# Side-chain replacements in an antibody Fv against a Spirochaetaceae cupin

The starting design is an antibody Fv set against a cupin domain-containing protein from a Spirochaetaceae bacterium. All structures and binding outcomes here are computer predictions, not measurements.

Target: MKSNEIPSFFTVHDLHSETLENGVQRGIFNAPGFQFLEYRFAPGAIFPVHSHEANEQMGLVLEGSIEMTIGDESRELSPGDYYYIPRGVPHGVKTLDKPVRVLDLFSPPREDLKR

Starting Fv: VH: QVQLQQSGPGLVKPSGTLSLTCAVSGASIDSKYYWSWVRQSPGRGLEWIGGIYLGWEPFYSPSLKSRVTMSVDQPKNQFSLHLTSVTAADTAVYYCARYDVKSAYWGQGTLVTVSS VL: DIQLTQSPSSLSVSVGDRVTITCRASQAMSGLLAWYQQKPGKAPKLLLYAVSKLQSGVPSRFSGSGSGTDFTLTISSLQPEDFATYYCQHFQGTTFFGGGTKVEIK

Modelled complex:
């Protein structure tokens, strides 16, 4: 990806948007030093427990509420709540009865999502 | 109260395009509710076609996704269905609907017949 | 894809009977299963949502249960207005309907 073609102003899903299984959509923004994802979750979505060995992750709930599990802790998060996930820490997400938007930041960028 | 009023032609020629519109009154089309199309062939069960949360990519039935397009016209407060390359198997009553986990509002239904 | 299989496809019953309709999913799914009632010439009407919660105005003779892959709608004592076709539905962005169960007068 050419760095001089990264727009200064954008909506993430206009740049890249993909539909995953089980009612999940993901927008992807790649920059040389960091990566943003905007997730959209239909009600009742389950994003299975997983980890990122090479990346640390930070996120923000934009709309709706999620049940976030990080390591052995679980929390219900509302709009404006943040979370931080160190490298290698297992985490998963569940949504309840409303559609959800979440912004995730990765640093360094996940190599599997450079597209 | 929320009302969904359907419009569109009830007869479509084979290989043509089925086009329907759902006009919404009593509420604005928004991102809190799912705006969906569902069909029912004569004497058969309900088949989901697709749905939209406003501002999201549409969700489409896997069996129809190569032929279906849905869209929202926010200024007119309407959402629409287009199904291309129709055959007799697409003859059905078509419903628009607004639903979430705990509520559902349906249009009146439109019989669309695919015939020469 | 999740497939929902309803059984039976039809029932012949009398007023006052207990009616049980089952819905089986091809794989485990969330608890966002709904039940709809449809009468001829009418749009479907939501009866239960989230497996067991009654929609406003739905009589308490309707109940739902289940988890994982197996779900049940029960009508404890069938009334004349309950002769209809019933559908289960799973909603999670994508939507799947069961094949329907027609409840007819014996």
């Amino acid at each position: 990806m050419k760095s001089n073609e990264i727009p200064s102003f954008f909506t993430v899903h206009d740049l890249h948007s993909e539909t995953l299984e089980n009612g999940v959509q993901r927008g992807i923004f790649n920059a040389p030093g960091f990566q943003f994802l905007e997730y959209r979750f239909a009600p009742g979505a389950i994003f299975p427990v997983h980890s990122h060995e090479a990346n640390e992750q930070m996120g923000l709930v934009l709309e709706g509420s999620i049940e976030m599990t990080i390591g052995d802790e679980s929390r219900e998060l509302s709009p404006g709540d943040y979370y931080y996930i160190p490298r290698g820490v297992p985490h998963g997400v569940k949504t309840l009865d409303k559609p959800v938007r979440v912004l995730d930041l990765f640093s360094p960028p996940r190599e599997d999502l450079k597209r | 109260q929320v009302q969904l009023q359907q419009s569109g032609p009830g007869l479509v020629k084979p290989s043509g395009t089925l086009s329907l519109t759902c006009a919404v009154s009593g509420a604005s089309i928004d991102s809190k509710y799912y705006w969906s199309w569902v069909r029912q062939s004569p004497g058969r069960g309900l088949e989901w076609i697709g749905g939209i949360y406003l501002g999201w990519e549409p969700f489409y039935s896997p069996s129809l996704k190569s032929r279906v397009t849905m869209s929202v016209d926010q200024p007119k407060n309407q959402f629409s269905l287009h199904l291309t390359s129709v055959t007799a198997a697409d003859t059905a009553v078509y419903y628009c609907a607004r639903y979430d986990v705990k509520s559902a509002y349906w249009g009146q239904g439109t019989l669309v017949t695919v015939s020469s | 894809d999740i497939q929902l299989t309803q059984s039976p496809s039809s029932l012949s019953v009398s007023v006052g009977d207990r009616v049980t309709i089952t819905c089986r999913a091809s794989q485990a799914m969330s608890g966002l299963l709904a039940w709809y009632q449809q009468k001829p010439g009418k749009a479907p009407k939501l009866l239960l949502y989230a497996v067991s919660k009654l929609q406003s105005g739905v009589p308490s003779r309707f109940s739902g249960s289940g988890s994982g892959t197996d779900f049940t709608l029960t009508i404890s004592s069938l009334q004349p207005e309950d002769f209809a076709t019933y559908y289960c539905q799973h909603f999670q962005g994508t939507t799947f309907f069961g094949g329907g169960t027609k409840v007819e007068i014996k």

H: and L: mark the binder's heavy and light chains, and unprefixed residues belong to the target. Numbering runs sequentially along each chain, not by an antibody scheme.

CDR-H2 lies across the target's strands and adjoining loops. H:Trp56 rests against Gln25, Arg40, Phe41, Ala42 and Pro99, and H:Tyr53 against Pro43 and Pro99. H:Phe59 covers Thr19, Gly23 and Gln25, while the backbones of H:Gly55 and H:Glu57 hydrogen-bond to Arg40 and Gln25, respectively. H:Val101, L:Ser30, L:Leu32 and L:Gln92 gather around the target's Pro43–Gly44 loop.

## Design 1

H:Phe59 to Glu in CDR-H2, compared with the running best, produces much looser predicted binding. The ring lay over Thr19, Gly23 and Gln25, whereas the Glu variant cannot be placed reliably. Presumably a flexible, charged side chain is a poor cover for this patch.

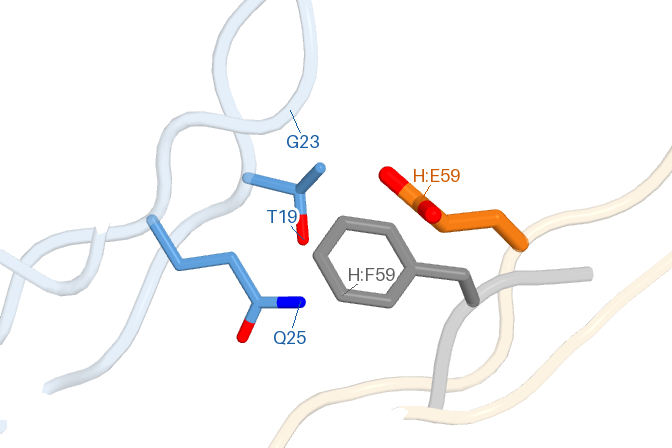
H:Phe59 to Glu beside target Thr19, Gly23 and Gln25, with the old side chain gray, the new one orange and the target blue. In every panel, a dashed line is a polar contact in that particular model; the discussion ignores those that don't recur across predictions.

## Design 2

The replacement here is H:Glu57 to Ile in CDR-H2, and the result is a tighter predicted binder than the running best. Ile keeps the backbone hydrogen bond to Gln25 and adds packing against Ser17, Glu18 and Gln25. L:Phe91 also reaches Pro43, while H:Gly55 loses its bond to Arg40. Removing a negative charge near Glu18 may matter as much as the added packing. This becomes the running best.

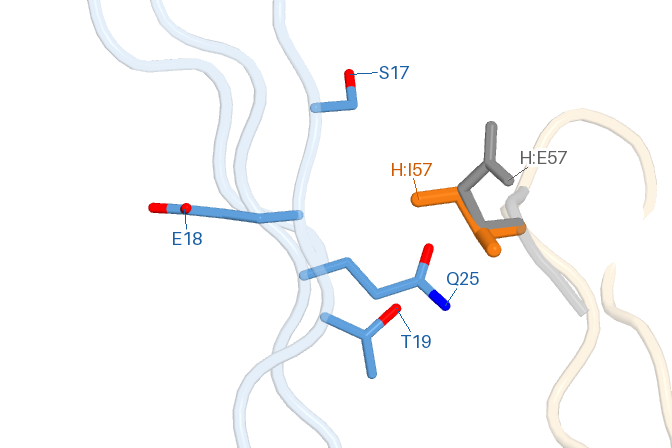
H:Glu57 to Ile, with target Ser17, Glu18, Thr19 and Gln25.

## Design 3

Given L:Ser30 to Asn in CDR-L1, the model expects essentially unaltered binding. Both small polar residues touch Gly44 and hydrogen-bond to its backbone, so Asn seems to do the same job. Ser stays.

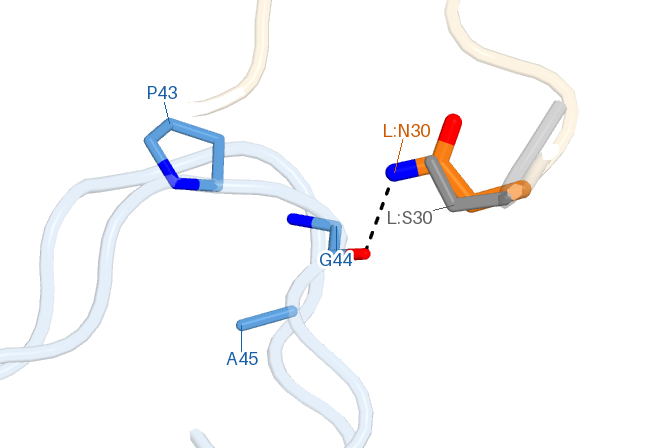
L:Ser30 to Asn, with target Pro43, Gly44 and Ala45.

## Design 4

H:Phe59 to Tyr is probably indistinguishable from the running best in predicted binding. Tyr still lies on Gly23 and Gln25 and gains hydrogen bonds to Gln25 and the Gly23 backbone, but loses Thr19. The ring appears to be what counts, and the new bonds may only repay the water they displace. Phe stays.

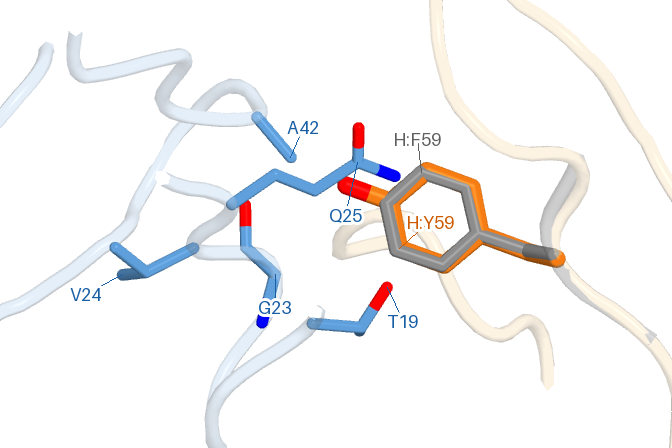
H:Phe59 to Tyr, with target Thr19, Gly23, Val24, Gln25 and Ala42.

## Design 5

With L:Leu32 to Ile in CDR-L1, predicted binding moves upward. Both isomers sit against Pro43 and Gly44, so the contact changes lie elsewhere. H:Lys102 gains packing and a salt bridge with Asp97, and L:Gly31 forms a backbone-to-backbone hydrogen bond with Gly44. Meanwhile H:Phe59 leaves Gly23, and L:Gln92 stops packing against Gly44. Ile's branching near the backbone may seat the Fv slightly differently. This is the new running best, carrying both isoleucines.

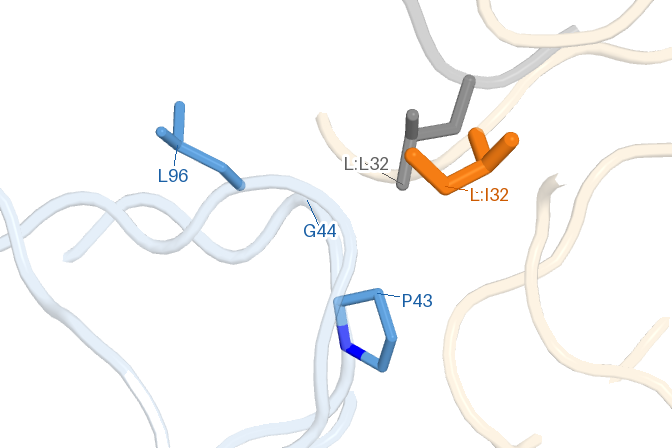
L:Leu32 to Ile, with target Pro43, Gly44 and Leu96.

## Design 6

The L:Ser30 to Asn variant, on this new background, is predicted to bind about as well. Either residue now leans on Ile46. L:Gln92 regains Gly44 but loses its bond to the Asn22 backbone, and both the L:Gly31 bond and H:Lys102's packing on Asp97 disappear. None of these looks essential by itself. Ser stays.

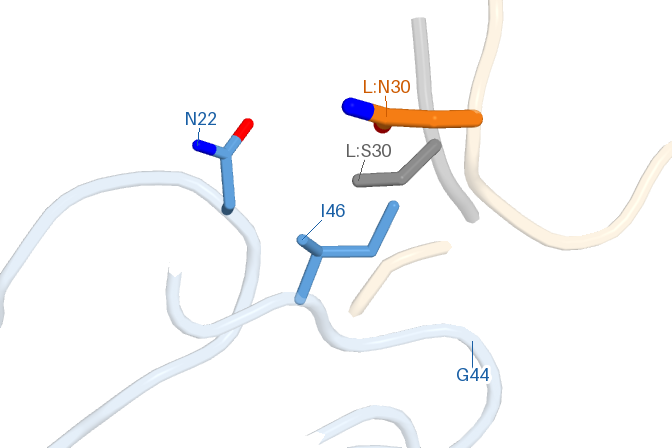
L:Ser30 to Asn, with target Asn22, Gly44 and Ile46.

## Design 7

H:Phe59 to Glu, made on the current running best, gives looser predicted binding. Phe rested on Gln25, whereas Glu only grazes Thr19 and Gln25, and H:Lys102 loses its packing on Asp97. Even with one steady partner, the ring seems to supply a broad face that a carboxylate cannot. Phe is kept.

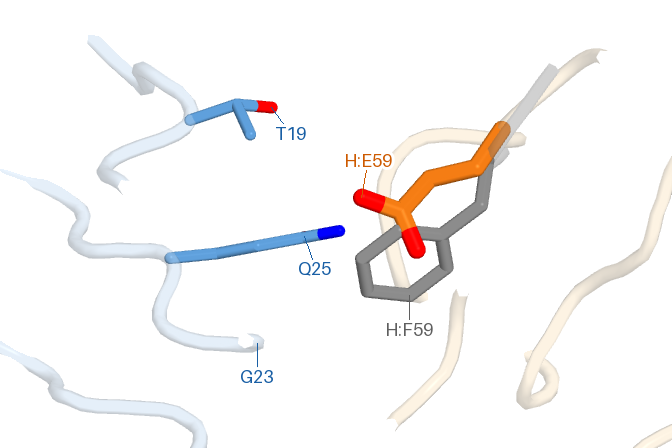
H:Phe59 to Glu, with target Thr19, Gly23 and Gln25.

## Design 8

Under evaluation is H:Ile57 to Leu, which is modelled to bind as tightly as the running best. Leu reproduces the contacts with Ser17, Glu18 and Gln25, including the backbone hydrogen bond. This strand surface seems indifferent to where the side chain branches. Ile stays.

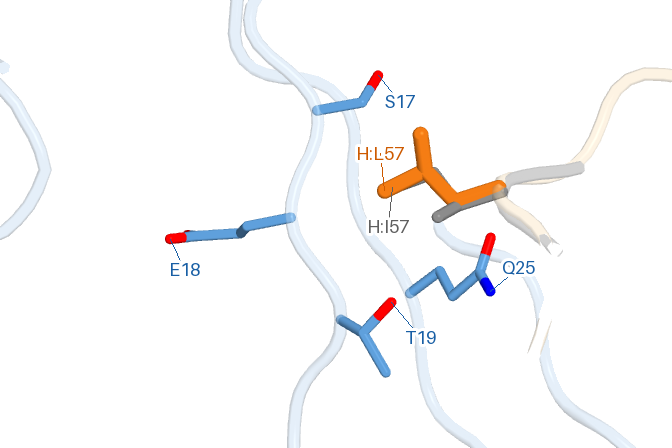
H:Ile57 to Leu, with target Ser17, Glu18, Thr19 and Gln25.

## Design 9

Given H:Ser31 to Thr in CDR-H1, expected binding is about unchanged. Both residues merely brush Glu63 and Pro99, so the extra methyl group probably has little to press against. Ser stays.

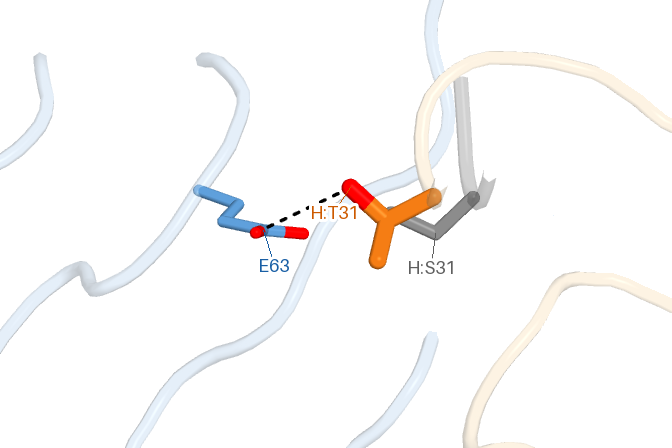
H:Ser31 to Thr, with target Glu63.

## Design 10

H:Lys32 to Asp in CDR-H1 probably matches the running best in predicted binding. Lys hardly reached Pro99, while Asp packs against Lys98 and forms a salt bridge with it. H:Phe59 recovers Thr19 and Gly23, but packing is lost between H:Trp56 and Ala42, H:Lys102 and Asp97, and L:Ile32 and Pro43. The gains and losses may cancel, and salt bridges at an interface's edge often add little. Lys stays.

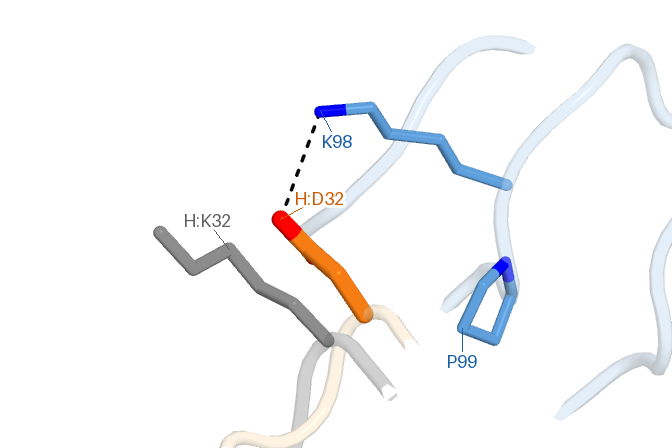
H:Lys32 to Asp, with target Lys98 and Pro99.

## Design 11

For H:Ile57 to Thr, predicted binding shows no real shift. Thr gives up the packing against Ser17, Glu18 and Gln25 but keeps the backbone bond to Gln25. It adds a hydrogen bond to His13, and H:Gly55 regains Arg40. Polar contacts can apparently stand in for packing here, and all three residues that outdo Glu are uncharged. Ile stays.

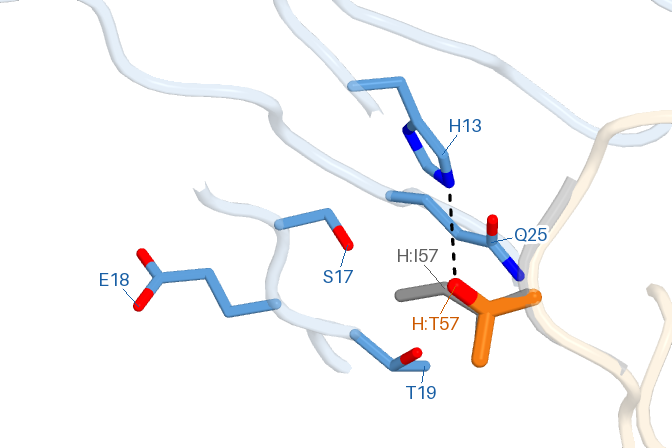
H:Ile57 to Thr, with target His13, Ser17, Glu18, Thr19 and Gln25.

## Design 12

The L:Ile32 to Gln variant is predicted to bind worse. Gln abandons Pro43 and Gly44 for a hydrogen bond to the Leu96 backbone. The L:Gly31 and L:Gln92 hydrogen bonds and the H:Lys102 packing also go. Design 6 tolerates those same three losses, which points to the missing nonpolar contact with the loop as the likely cost. Ile is kept.

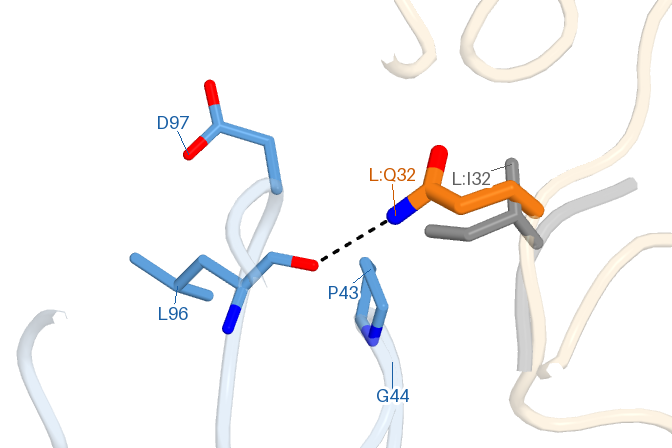
L:Ile32 to Gln, with target Pro43, Gly44, Leu96 and Asp97.

## Design 13

H:Val101 to Asn in CDR-H3 produces looser predicted binding than the running best. Val touches both Pro43 and Asp97, but Asn keeps only Asp97, and H:Lys102 no longer packs there. An amide is probably a poor partner for the proline's hydrocarbon ring. Val is kept.

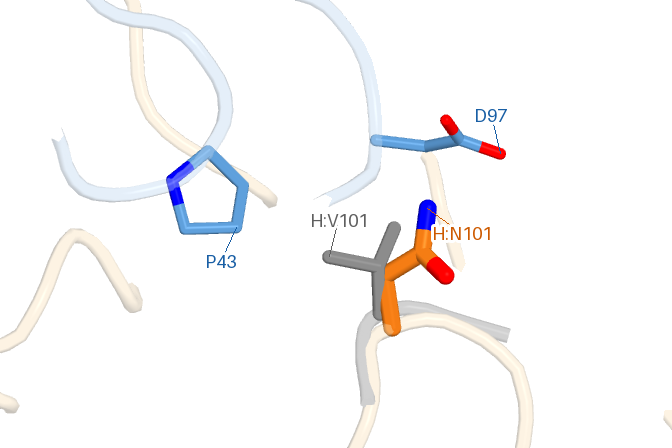
H:Val101 to Asn, with target Pro43 and Asp97.

## Design 14

This design tests H:Leu54 to His in CDR-H2, and it is computed to bind about as tightly as the running best. Neither residue holds a steady target contact, which likely explains the tolerance. L:Gln92 loses its bond to the Asn22 backbone without evident cost. Leu stays.

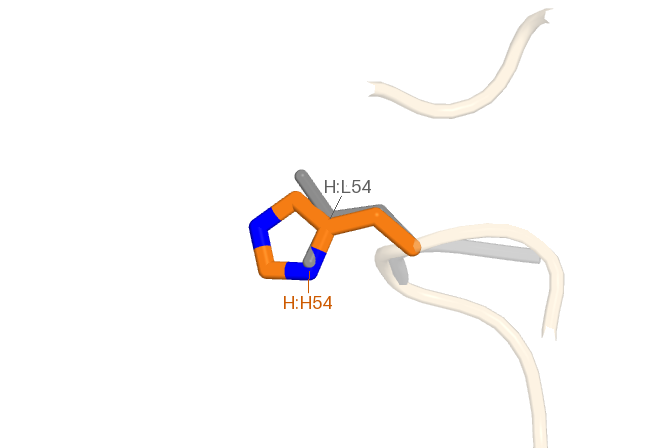
H:Leu54 to His, with no target residue near enough to be drawn.

## Design 15

Given H:Val101 to Pro, the model expects much the same binding. Pro preserves the contacts with both Pro43 and Asp97. Set beside Asn, this suggests that the position needs a compact nonpolar side chain, though not specifically valine. Val stays.

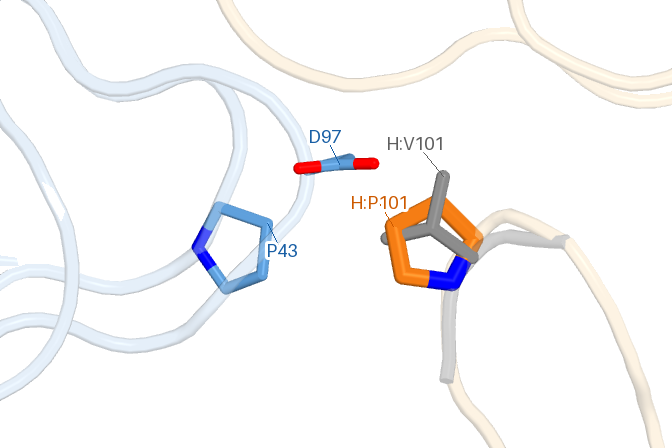
H:Val101 to Pro, with target Pro43 and Asp97.

## Design 16

H:Phe59 to Gln probably binds more loosely than the running best, according to the model. Gln trades the ring's contact with Gln25 for a hydrogen bond to Thr19, and H:Lys102 loses its packing on Asp97. Since Gln is neutral, the trouble with Glu is likely more than charge: both lack an aromatic face. Phe is kept.

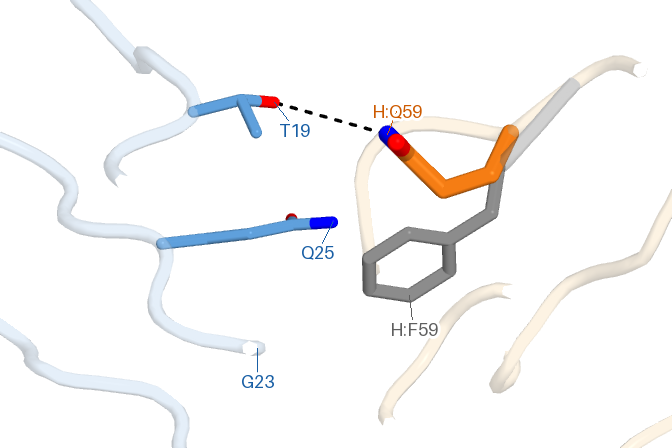
H:Phe59 to Gln, with target Thr19, Gly23 and Gln25.

## The best design and what the target wants

The overall best is design 5, which carries H:Glu57 to Ile and L:Leu32 to Ile. It is predicted to bind far better than the start, with moderate confidence in the modelled interface.

Final Fv: VH: QVQLQQSGPGLVKPSGTLSLTCAVSGASIDSKYYWSWVRQSPGRGLEWIGGIYLGWIPFYSPSLKSRVTMSVDQPKNQFSLHLTSVTAADTAVYYCARYDVKSAYWGQGTLVTVSS VL: DIQLTQSPSSLSVSVGDRVTITCRASQAMSGILAWYQQKPGKAPKLLLYAVSKLQSGVPSRFSGSGSGTDFTLTISSLQPEDFATYYCQHFQGTTFFGGGTKVEIK

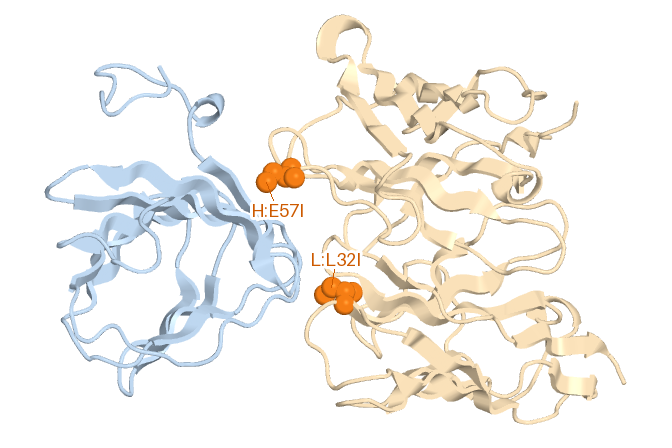
The whole final complex, with the target pale blue, the binder pale orange and the side chains that differ from the start as orange spheres.

The predictions favor nonpolar cover for the target's Pro43–Gly44 loop: Ile at L:32, ahead of Leu or Gln, and Val or Pro at H:101. Over Gln25, they favor Phe or Tyr at H:59 and an uncharged residue at H:57, where Ile, Leu and Thr all keep the backbone hydrogen bond. H:Tyr53, H:Trp56, H:Lys102 and L:Phe91 also line the modelled interface, but they are never replaced, so their needs are untested.

The replacements tried at L:30, H:31, H:32 and H:54 make little predicted difference. The choices to avoid are Glu at H:57, Glu or Gln at H:59, Gln at L:32 and Asn at H:101. On this surface, the predictions favor keeping the packing against Pro43 and Gln25 over adding a hydrogen bond or salt bridge at the edge.